Client: An arginine on one of the target's helices meets both greasy and acidic side chains of my 93-residue minibinder. The target is a GntR family transcriptional regulator from Oxalobacteraceae.

Target sequence: MEMTVDVAGVEPVYEQIVRQVRQGVLQGALRDGMPIPTIRQLAHDLDLNPNTVAKAYKILETDRVILTAGKKGTFINRDALAHIHTLNRQQAAYAMASLVGSLRERGLSETDIGAAFAAAVAKPEQQGEKDD

Starting binder: SRSPEEEKVREQFAKQLESLYEKLEKKLKEIKESGKPATPKEIRELNTLLMAYFLYLVMFEALFPPESPEEEEEKEKFQRRFEELEEEIDRLY

A model of the two together, with the target as the first chain:
């Protein structure tokens, strides 16, 4: 597992670890049942306090991205990819609910909010064709 | 009750939900009929479409609460379809 951290950056290191593990699963580099470094090994490899890595691994385990099997080691959970997609959808839904509430408070109508959402979704993806 | 302009936007959302469902079902059927495991590219495409469906559904529910039993059935149909699609995609992993 290739991983780098920026201890001087704005993003907390444990969040950088969580993000990189999730990205590895999403991209197919970290597969179902694949072993990953233990907390101690990763902390040693990255020159980090083990508590920082433990915090990241606890988040990943709570989200069912990894499974800690005690002395047998630490592994990518068999359902990790499905759980990451579900978490991403839940996070998107929460952000959308918050935004809708904010726009209503500013006086936008349901029609204005709906039109704004539709316009935002219609923007091309990085690989998509342009509408122009 | 809704204005004509609001109803037009609501119907556009419902049509988009129908369109995304048809795309998802077509792709799932093609994968099943191939007899091969889904490729990583196919799984990414399905999850991109499922995210779009889900966000349209979340917004549909937030912006256009049902005003009749018929609209309640329509909402429940879209919700049930999401759950079915999620389960089918989960089986491809």
């Amino acid at each position: 597992m290739e991983m780098t951290v920026d201890v001087a950056g704005v993003e907390p290191v444990y969040e950088q670890i969580v993000r990189q593990v999730r990205q590895g699963v999403l991209q197919g580099a970290l597969r179902d049942g694949m072993p990953i470094p233990t907390i101690r090994q990763l902390a040693h490899d990255l020159d980090l306090n083990p508590n920082t890595v433990a915090k990241a691994y606890k988040i990943l385990e709570t989200d069912r991205v990894i499974l800690t099997a005690g002395k047998k080691g630490t592994f990518i959970n068999r359902d990790a990819l499905a759980h990451i997609h579900t978490l991403n959808r839940q996070q998107a839904a929460y952000a959308m609910a918050s935004l809708v509430g904010s726009l209503r408070e500013r006086g936008l109508s349901e029609t204005d909010i709906g039109a704004a959402f539709a316009a935002a979704v219609a923007k091309p993806e990085q690989q998509g064709e342009k509408d122009d | 009750s809704r204005s004509p302009e609001e109803e037009k936007v609501r119907e556009q959302f419902a049509k988009q939900l129908e369109s995304l469902y048809e795309k998802l079902e077509k792709k799932l059927k093609e994968i099943k009929e191939s007899g091969k495991p889904a490729t990583p590219k196919e799984i990414r495409e399905l999850n991109t479409l499922l995210m779009a469906y889900f966000l349209y559904l979340v917004m549909f529910e937030a912006l256009f609460p049902p005003e009749s039993p018929e609209e309640e059935e329509e909402k429940e149909k879209f919700q049930r379809r999401f759950e079915e699609l999620e389960e089918e995609i989960d089986r491809l992993y």

How do they fit together?

Consultant: Every structure and binding verdict here comes from computation, not from experiment. That arginine is the target's Arg89, which touches binder Leu50, Met51, Phe54 and Phe82 and forms a salt bridge with binder Glu86. The binder's second helix also runs across a hydrophobic stretch of the target, including Ala93, Met96, Val100 and Phe117, while its first and third helices add contacts toward either end.

Client: What about P40H/N47H, in the second helix? Pro40 has no stable contact, and Asn47 rests against target His85.

Consultant: This mutant is a better predicted binder and becomes the working design. His40 reaches target Gly28 and Leu81, while His47 keeps the His85 contact and hydrogen-bonds to Arg89. Histidine's ability to both pack and hydrogen-bond probably suits this partly polar end, though either mutation could be responsible.

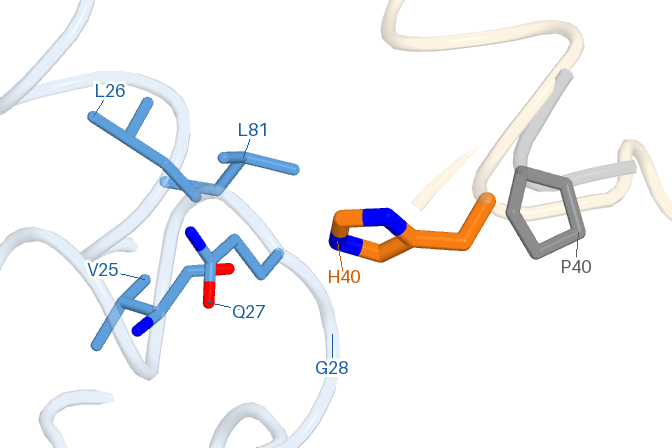
P40H near target Gly28 and Leu81, with the old side chain gray, the new one orange and target residues blue. Here and below, any dashes link polar atoms that lie close in one sampled model; the text counts only contacts that most of the models share.

Client: And A52L/A62L/F64W? Ala62's backbone hydrogen-bonds to target Arg104, while Ala52 and the loop residue Phe64 make no lasting contact.

Consultant: The modelled interaction gets stronger, so all three join the working design. Leu52 meets target Val121, Leu62 adds target Ala97 while keeping the backbone bond, and Trp64 grazes target Glu110 and Gly114. The leucines plausibly cover hydrophobic surface that alanine cannot reach.

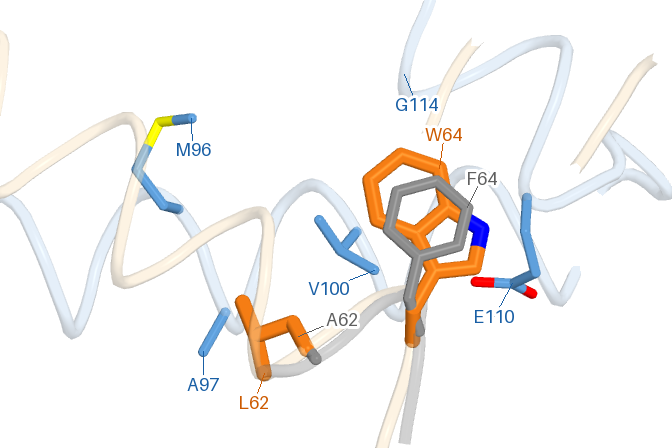
A62L/F64W beside target Ala97, Glu110 and Gly114.

Client: How does E6D/F54S fare? Glu6, in the first helix, brushes target Glu110 and Thr111, and Phe54 lies against target Arg89 and Ala93.

Consultant: It is expected to be a much weaker binder. Asp6 hydrogen-bonds to Thr111's side chain and backbone, but Ser54 hardly reaches Arg89, and binder Met51 loses target Ala92. Removing the ring from Arg89 and Ala93 likely outweighs the new bonds.

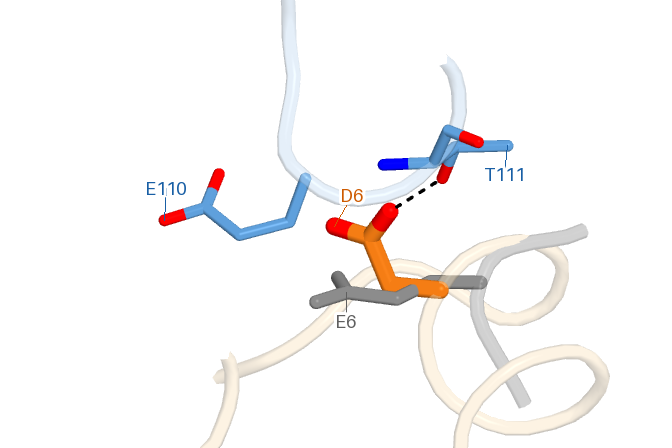
E6D beside target Glu110 and Thr111.

Client: What of E6Q/F13Y/Y56W? Besides Glu6's light contacts, Phe13 sits on target Gly114 and Phe117, and Tyr56 also touches Phe117.

Consultant: The set is predicted to be harmless but no real help, and is not kept. Gln6 behaves like the glutamate, Tyr13 adds a hydrogen bond to Gly114's backbone, and Trp56 adds target Ala118. Contacts with target Gly28, Ala92 and Val121 disappear elsewhere, so gains and losses may cancel.

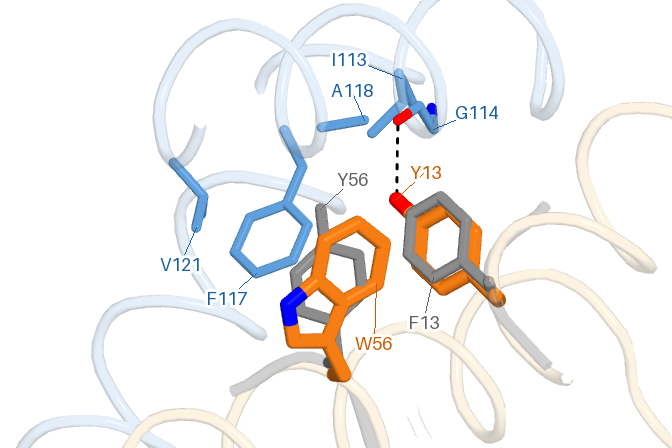
F13Y/Y56W with target Gly114, Phe117 and Ala118.

Client: And L50Y/L55N/M59I? Leu50 now only skims target Arg89, Leu55 touches target Phe117, and Met59 nestles among target Met96, Val100 and Phe117.

Consultant: That is a far poorer predicted binder. Tyr50 meets target His85 and hydrogen-bonds to Arg89, but Asn55 puts a polar amide against Met96 and Phe117, and Ile59 misses Val100. Either change on the hydrophobic stretch could explain the drop.

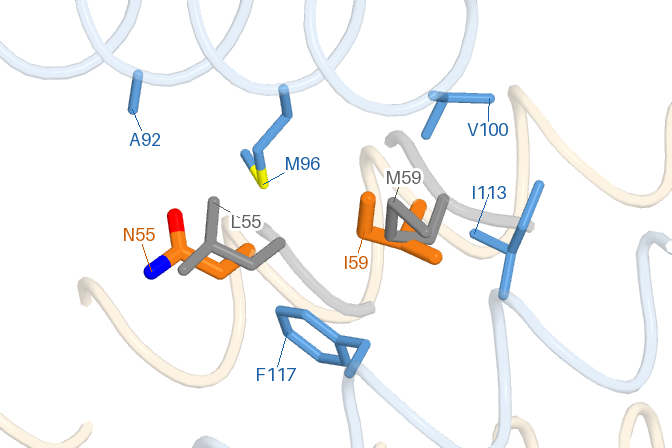
L55N/M59I among target Met96, Val100 and Phe117.

Client: What happens with L52A/F54A/L55A? On the target, Leu52 covers Val121, Phe54 covers Arg89 and Ala93, and Leu55 covers Phe117.

Consultant: The modelled interaction gets much weaker. Ala52 and Ala54 fall out of steady contact, although Ala55 still reaches Phe117. Lost hydrophobic packing is the likely cause, and Phe54 is again among the suspects.

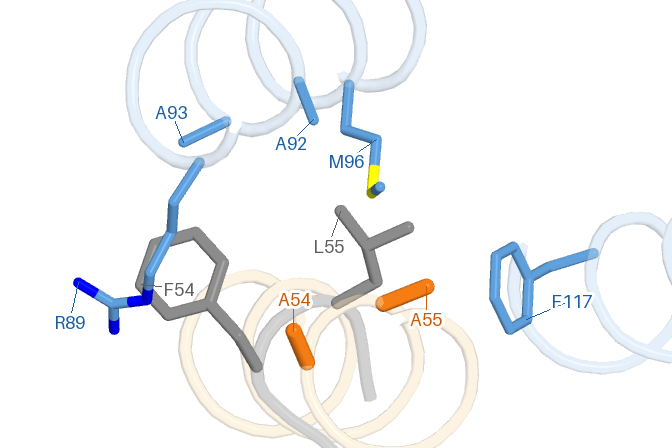
F54A/L55A facing target Arg89, Ala93 and Phe117.

Client: How about E5L/L63E? Glu5 grazes target Thr111, and Leu63, at the end of the second helix, leans on target Glu110 and Ile113.

Consultant: The pair is predicted to be very harmful. No reliable binding arrangement emerges, so new contacts cannot be read. One plausible reason is that Glu63 brings negative charge next to Glu110 while depriving Ile113 of a nonpolar partner.

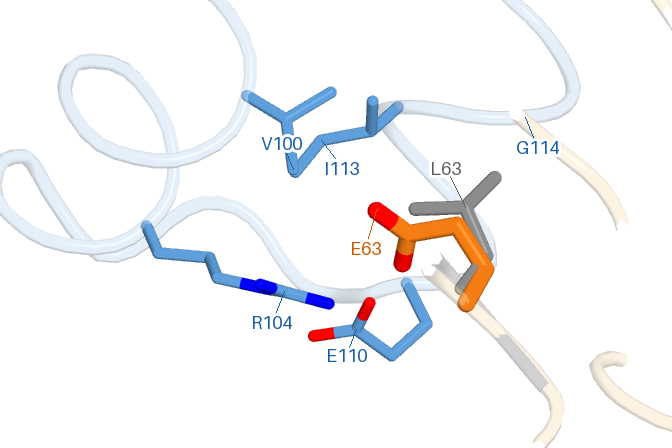
L63E overlaid on the working design's pose, near target Glu110 and Ile113.

Client: And L50Y/D90W/Y93V? Leu50 skims target Arg89, and Asp90, in the third helix, skims target Ala82. The terminal Tyr93 touches target Leu81 and hydrogen-bonds to Ala82's backbone.

Consultant: This mutant is expected to be a weaker binder. Tyr50 hydrogen-bonds to Arg89, and Trp90 spreads over target Leu81, Ala82 and His85. Val93 keeps Leu81 but lacks tyrosine's hydroxyl, and the Ala82 bond is gone. That may be the cost, along with binder Met51 losing target Asn88 and Ala92.

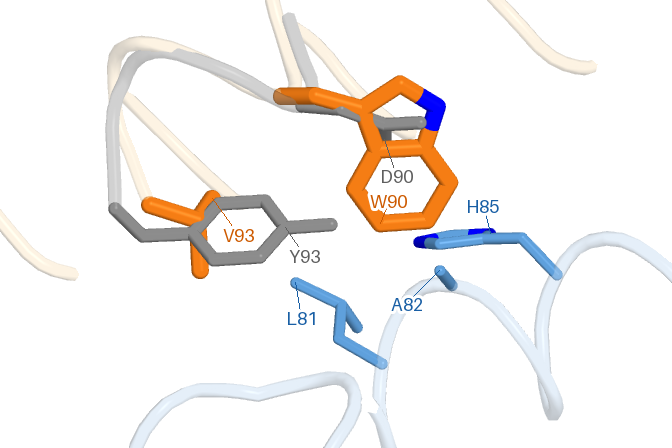
D90W/Y93V beside target Leu81, Ala82 and His85.

Client: What does E6D/F54S/V58D do? Glu6 brushes target Glu110 and Thr111, Phe54 covers target Arg89 and Ala93, and Val58 also rests on Ala93.

Consultant: It gives a far poorer predicted binder. Asp6 hydrogen-bonds to Thr111, but Ser54 and Asp58 make only glancing contact. The ring is missing again, and a carboxylate probably fits badly beside nonpolar Ala93.

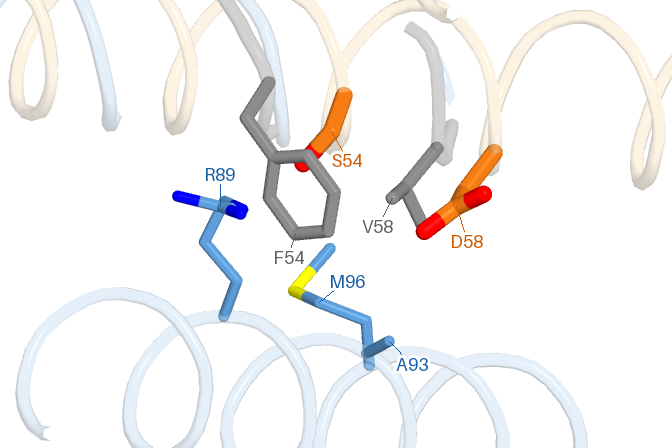
F54S/V58D with target Arg89, Ala93 and Met96.

Client: And F13M/E45Y/E86Y? Phe13 lies on target Gly114 and Phe117, Glu45 has no regular partner, and Glu86 pairs with target Arg89.

Consultant: The modelled interaction gets far weaker, and the binder has no dependable placement. Tyrosine cannot replace the salt bridge, and methionine lacks Phe13's flat face, but those explanations rest on chemistry alone.

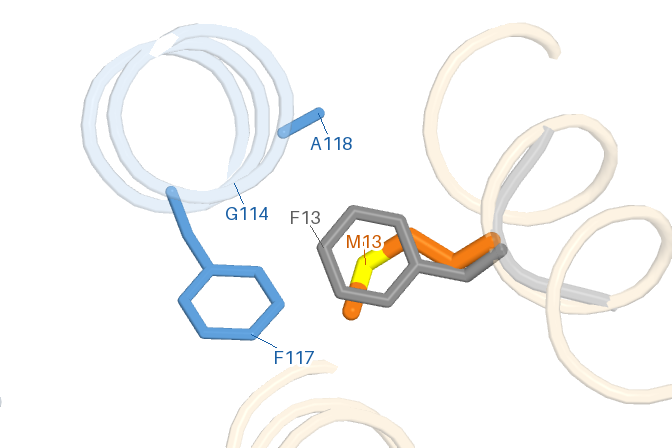
F13M superimposed on the working design's pose, by target Gly114 and Phe117.

Client: What about V9P/Y56F? Val9, in the first helix, touches target Gly114, and Tyr56 touches target Phe117.

Consultant: Predicted binding is about unchanged, and the working design stays. Pro9 contacts target Thr111 instead, while Phe56 keeps Phe117 and adds target Val121. Since tryptophan is also tolerated at binder position 56, tyrosine's hydroxyl seems dispensable there.

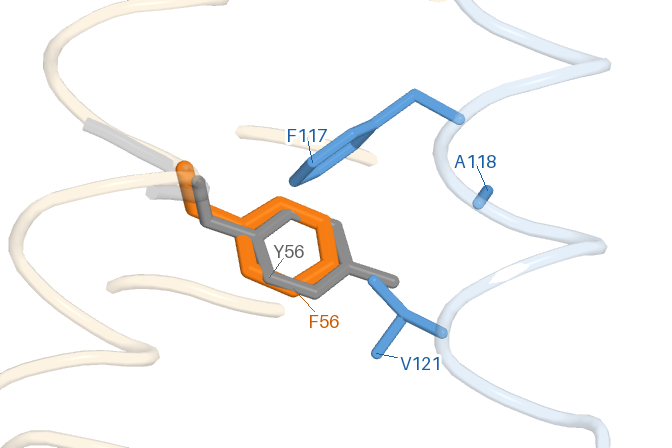
Y56F beside target Phe117, Ala118 and Val121.

Client: How does F13D/E45Y/L63Y come out? Phe13 covers target Gly114 and Phe117, Glu45 has no steady contact, and Leu63 meets target Glu110 and Ile113.

Consultant: It is expected to be a much weaker binder, with no trustworthy complex to inspect. Asp13 would put charge against Phe117's ring, and Tyr63 may be too bulky for leucine's place.

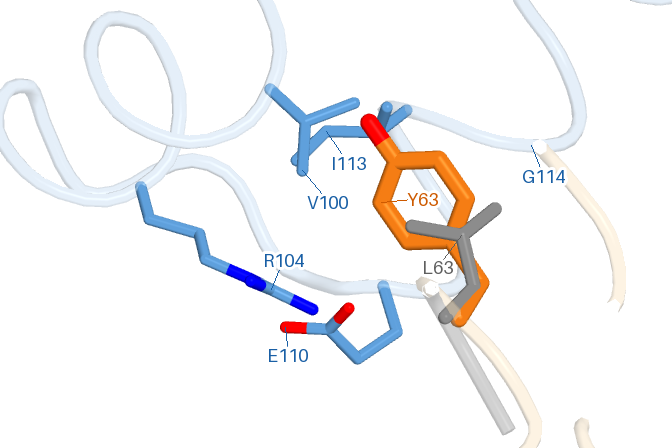
L63Y laid over the working design's pose, near target Arg104, Glu110 and Ile113.

Client: And E5W/L55K/L63F? On the target, Glu5 grazes Thr111, Leu55 touches Phe117, and Leu63 touches Glu110 and Ile113.

Consultant: This combination is predicted to be severely harmful, and its docking is too uncertain to give contacts. Lys55 might bury a charge in the hydrophobic stretch, or a ring at binder position 63 might crowd its neighbours.

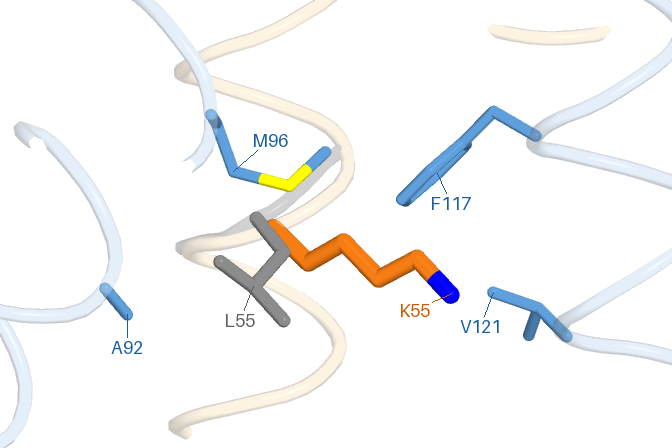
L55K overlaid on the working design's pose, facing target Met96 and Phe117.

Client: What of M51S/L55A? Met51 lies across target Asn88, Arg89 and Ala92, and Leu55 against target Phe117.

Consultant: The pair is predicted to be harmless, without enough gain to be kept. Ser51 hydrogen-bonds to Arg89, binder Leu50 settles against that arginine, and Ala55 touches target Met96 and Phe117. A polar bond at binder position 51 may make up for the lost bulk.

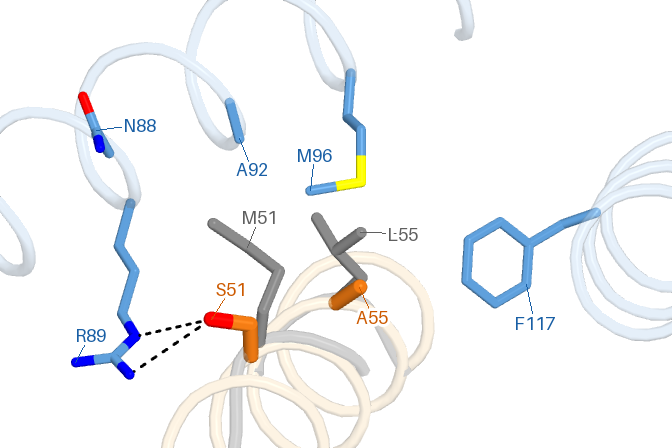
M51S/L55A with target Arg89, Met96 and Phe117.

Client: And E6D/T48K/M51D? Glu6 brushes target Glu110 and Thr111, Thr48 has no stable contact, and Met51 spans target Asn88, Arg89 and Ala92.

Consultant: This mutant is expected to be a stronger binder and becomes the working design. Asp51 forms a salt bridge with Arg89 and a hydrogen bond with target His85, packing against both. Asp6 bonds to Thr111's side chain and backbone, while Lys48 finds no steady partner. Binder His47 also gains target Leu81 and Ala82. An acid beside Arg89 is an appealing explanation, but no mutant isolates it.

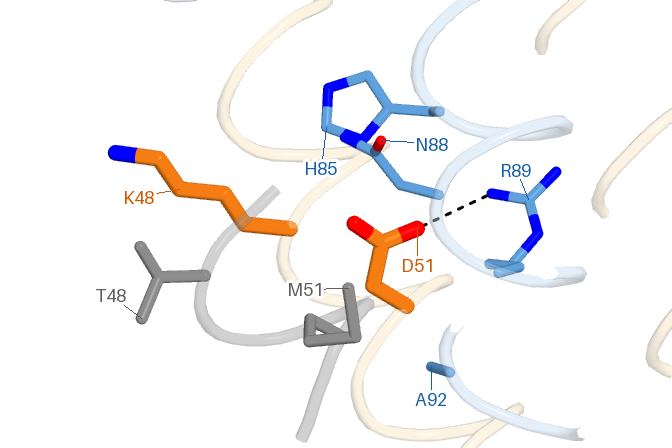
T48K/M51D near target His85, Asn88 and Arg89.

Client: How about L55A/E61I? Leu55 now touches target Met96 and Phe117, and Glu61 makes no lasting contact.

Consultant: It is a poorer predicted binder and is set aside. Ala55 keeps both partners, Ile61 finds none, and binder Asp51 loses its packing against target Arg89. The contacts explain little here, especially as L55A is tolerated alongside M51S.

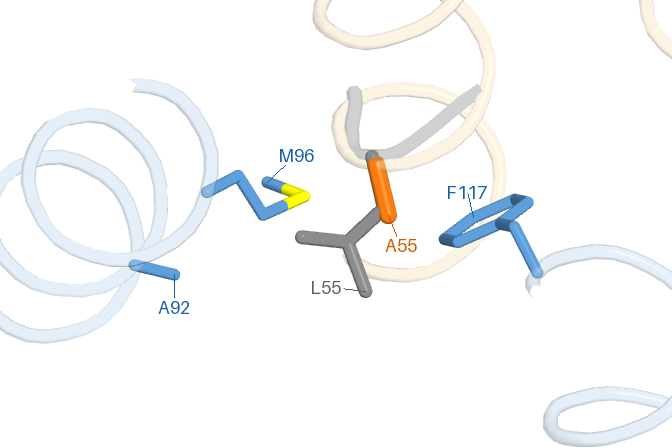
L55A beside target Ala92, Met96 and Phe117.

Client: Which design comes out best overall?

Consultant: The one carrying E6D/P40H/N47H/T48K/M51D/A52L/A62L/F64W, a far better predicted binder than the start, with a confidently modelled interface.

Its sequence: SRSPEDEKVREQFAKQLESLYEKLEKKLKEIKESGKPATHKEIRELHKLLDLYFLYLVMFELLWPPESPEEEEEKEKFQRRFEELEEEIDRLY

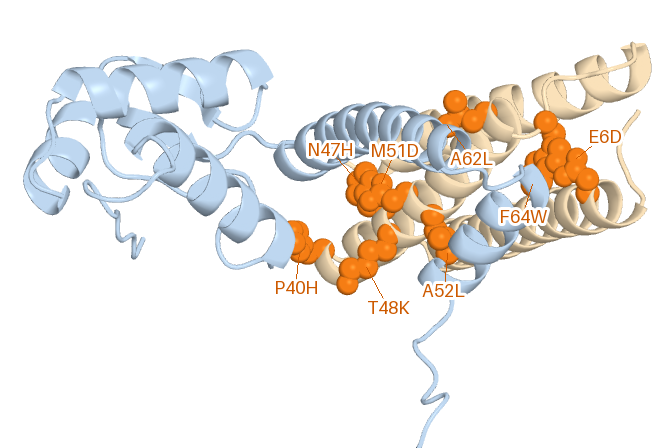
The whole final complex, with the target pale blue, the binder pale orange and side chains that differ from the start as orange spheres.

Client: So what does this target want from a binder?

Consultant: The predictions favor nonpolar cover for the target's stretch from Ala93 to Val121. On the binder, that means aromatic rings at 13, 54 and 56, leucines at 52, 55, 62 and 63, valine at 58 and methionine at 59. Around target His85 and Arg89, they favor polar and acidic partners, namely binder His47, Asp51 and Glu86. At the edges, binder Asp6 and Tyr93 supply hydrogen bonds to target Thr111 and Ala82.

They disfavor mutants that shrink binder Phe54, replace Leu63 or Glu86, or put charge at 13, 55 or 58. Because the mutations come in groups, each single-position preference is an inference. Broadly, added hydrogen bonds do not appear to rescue predicted binding once the central hydrophobic packing is lost.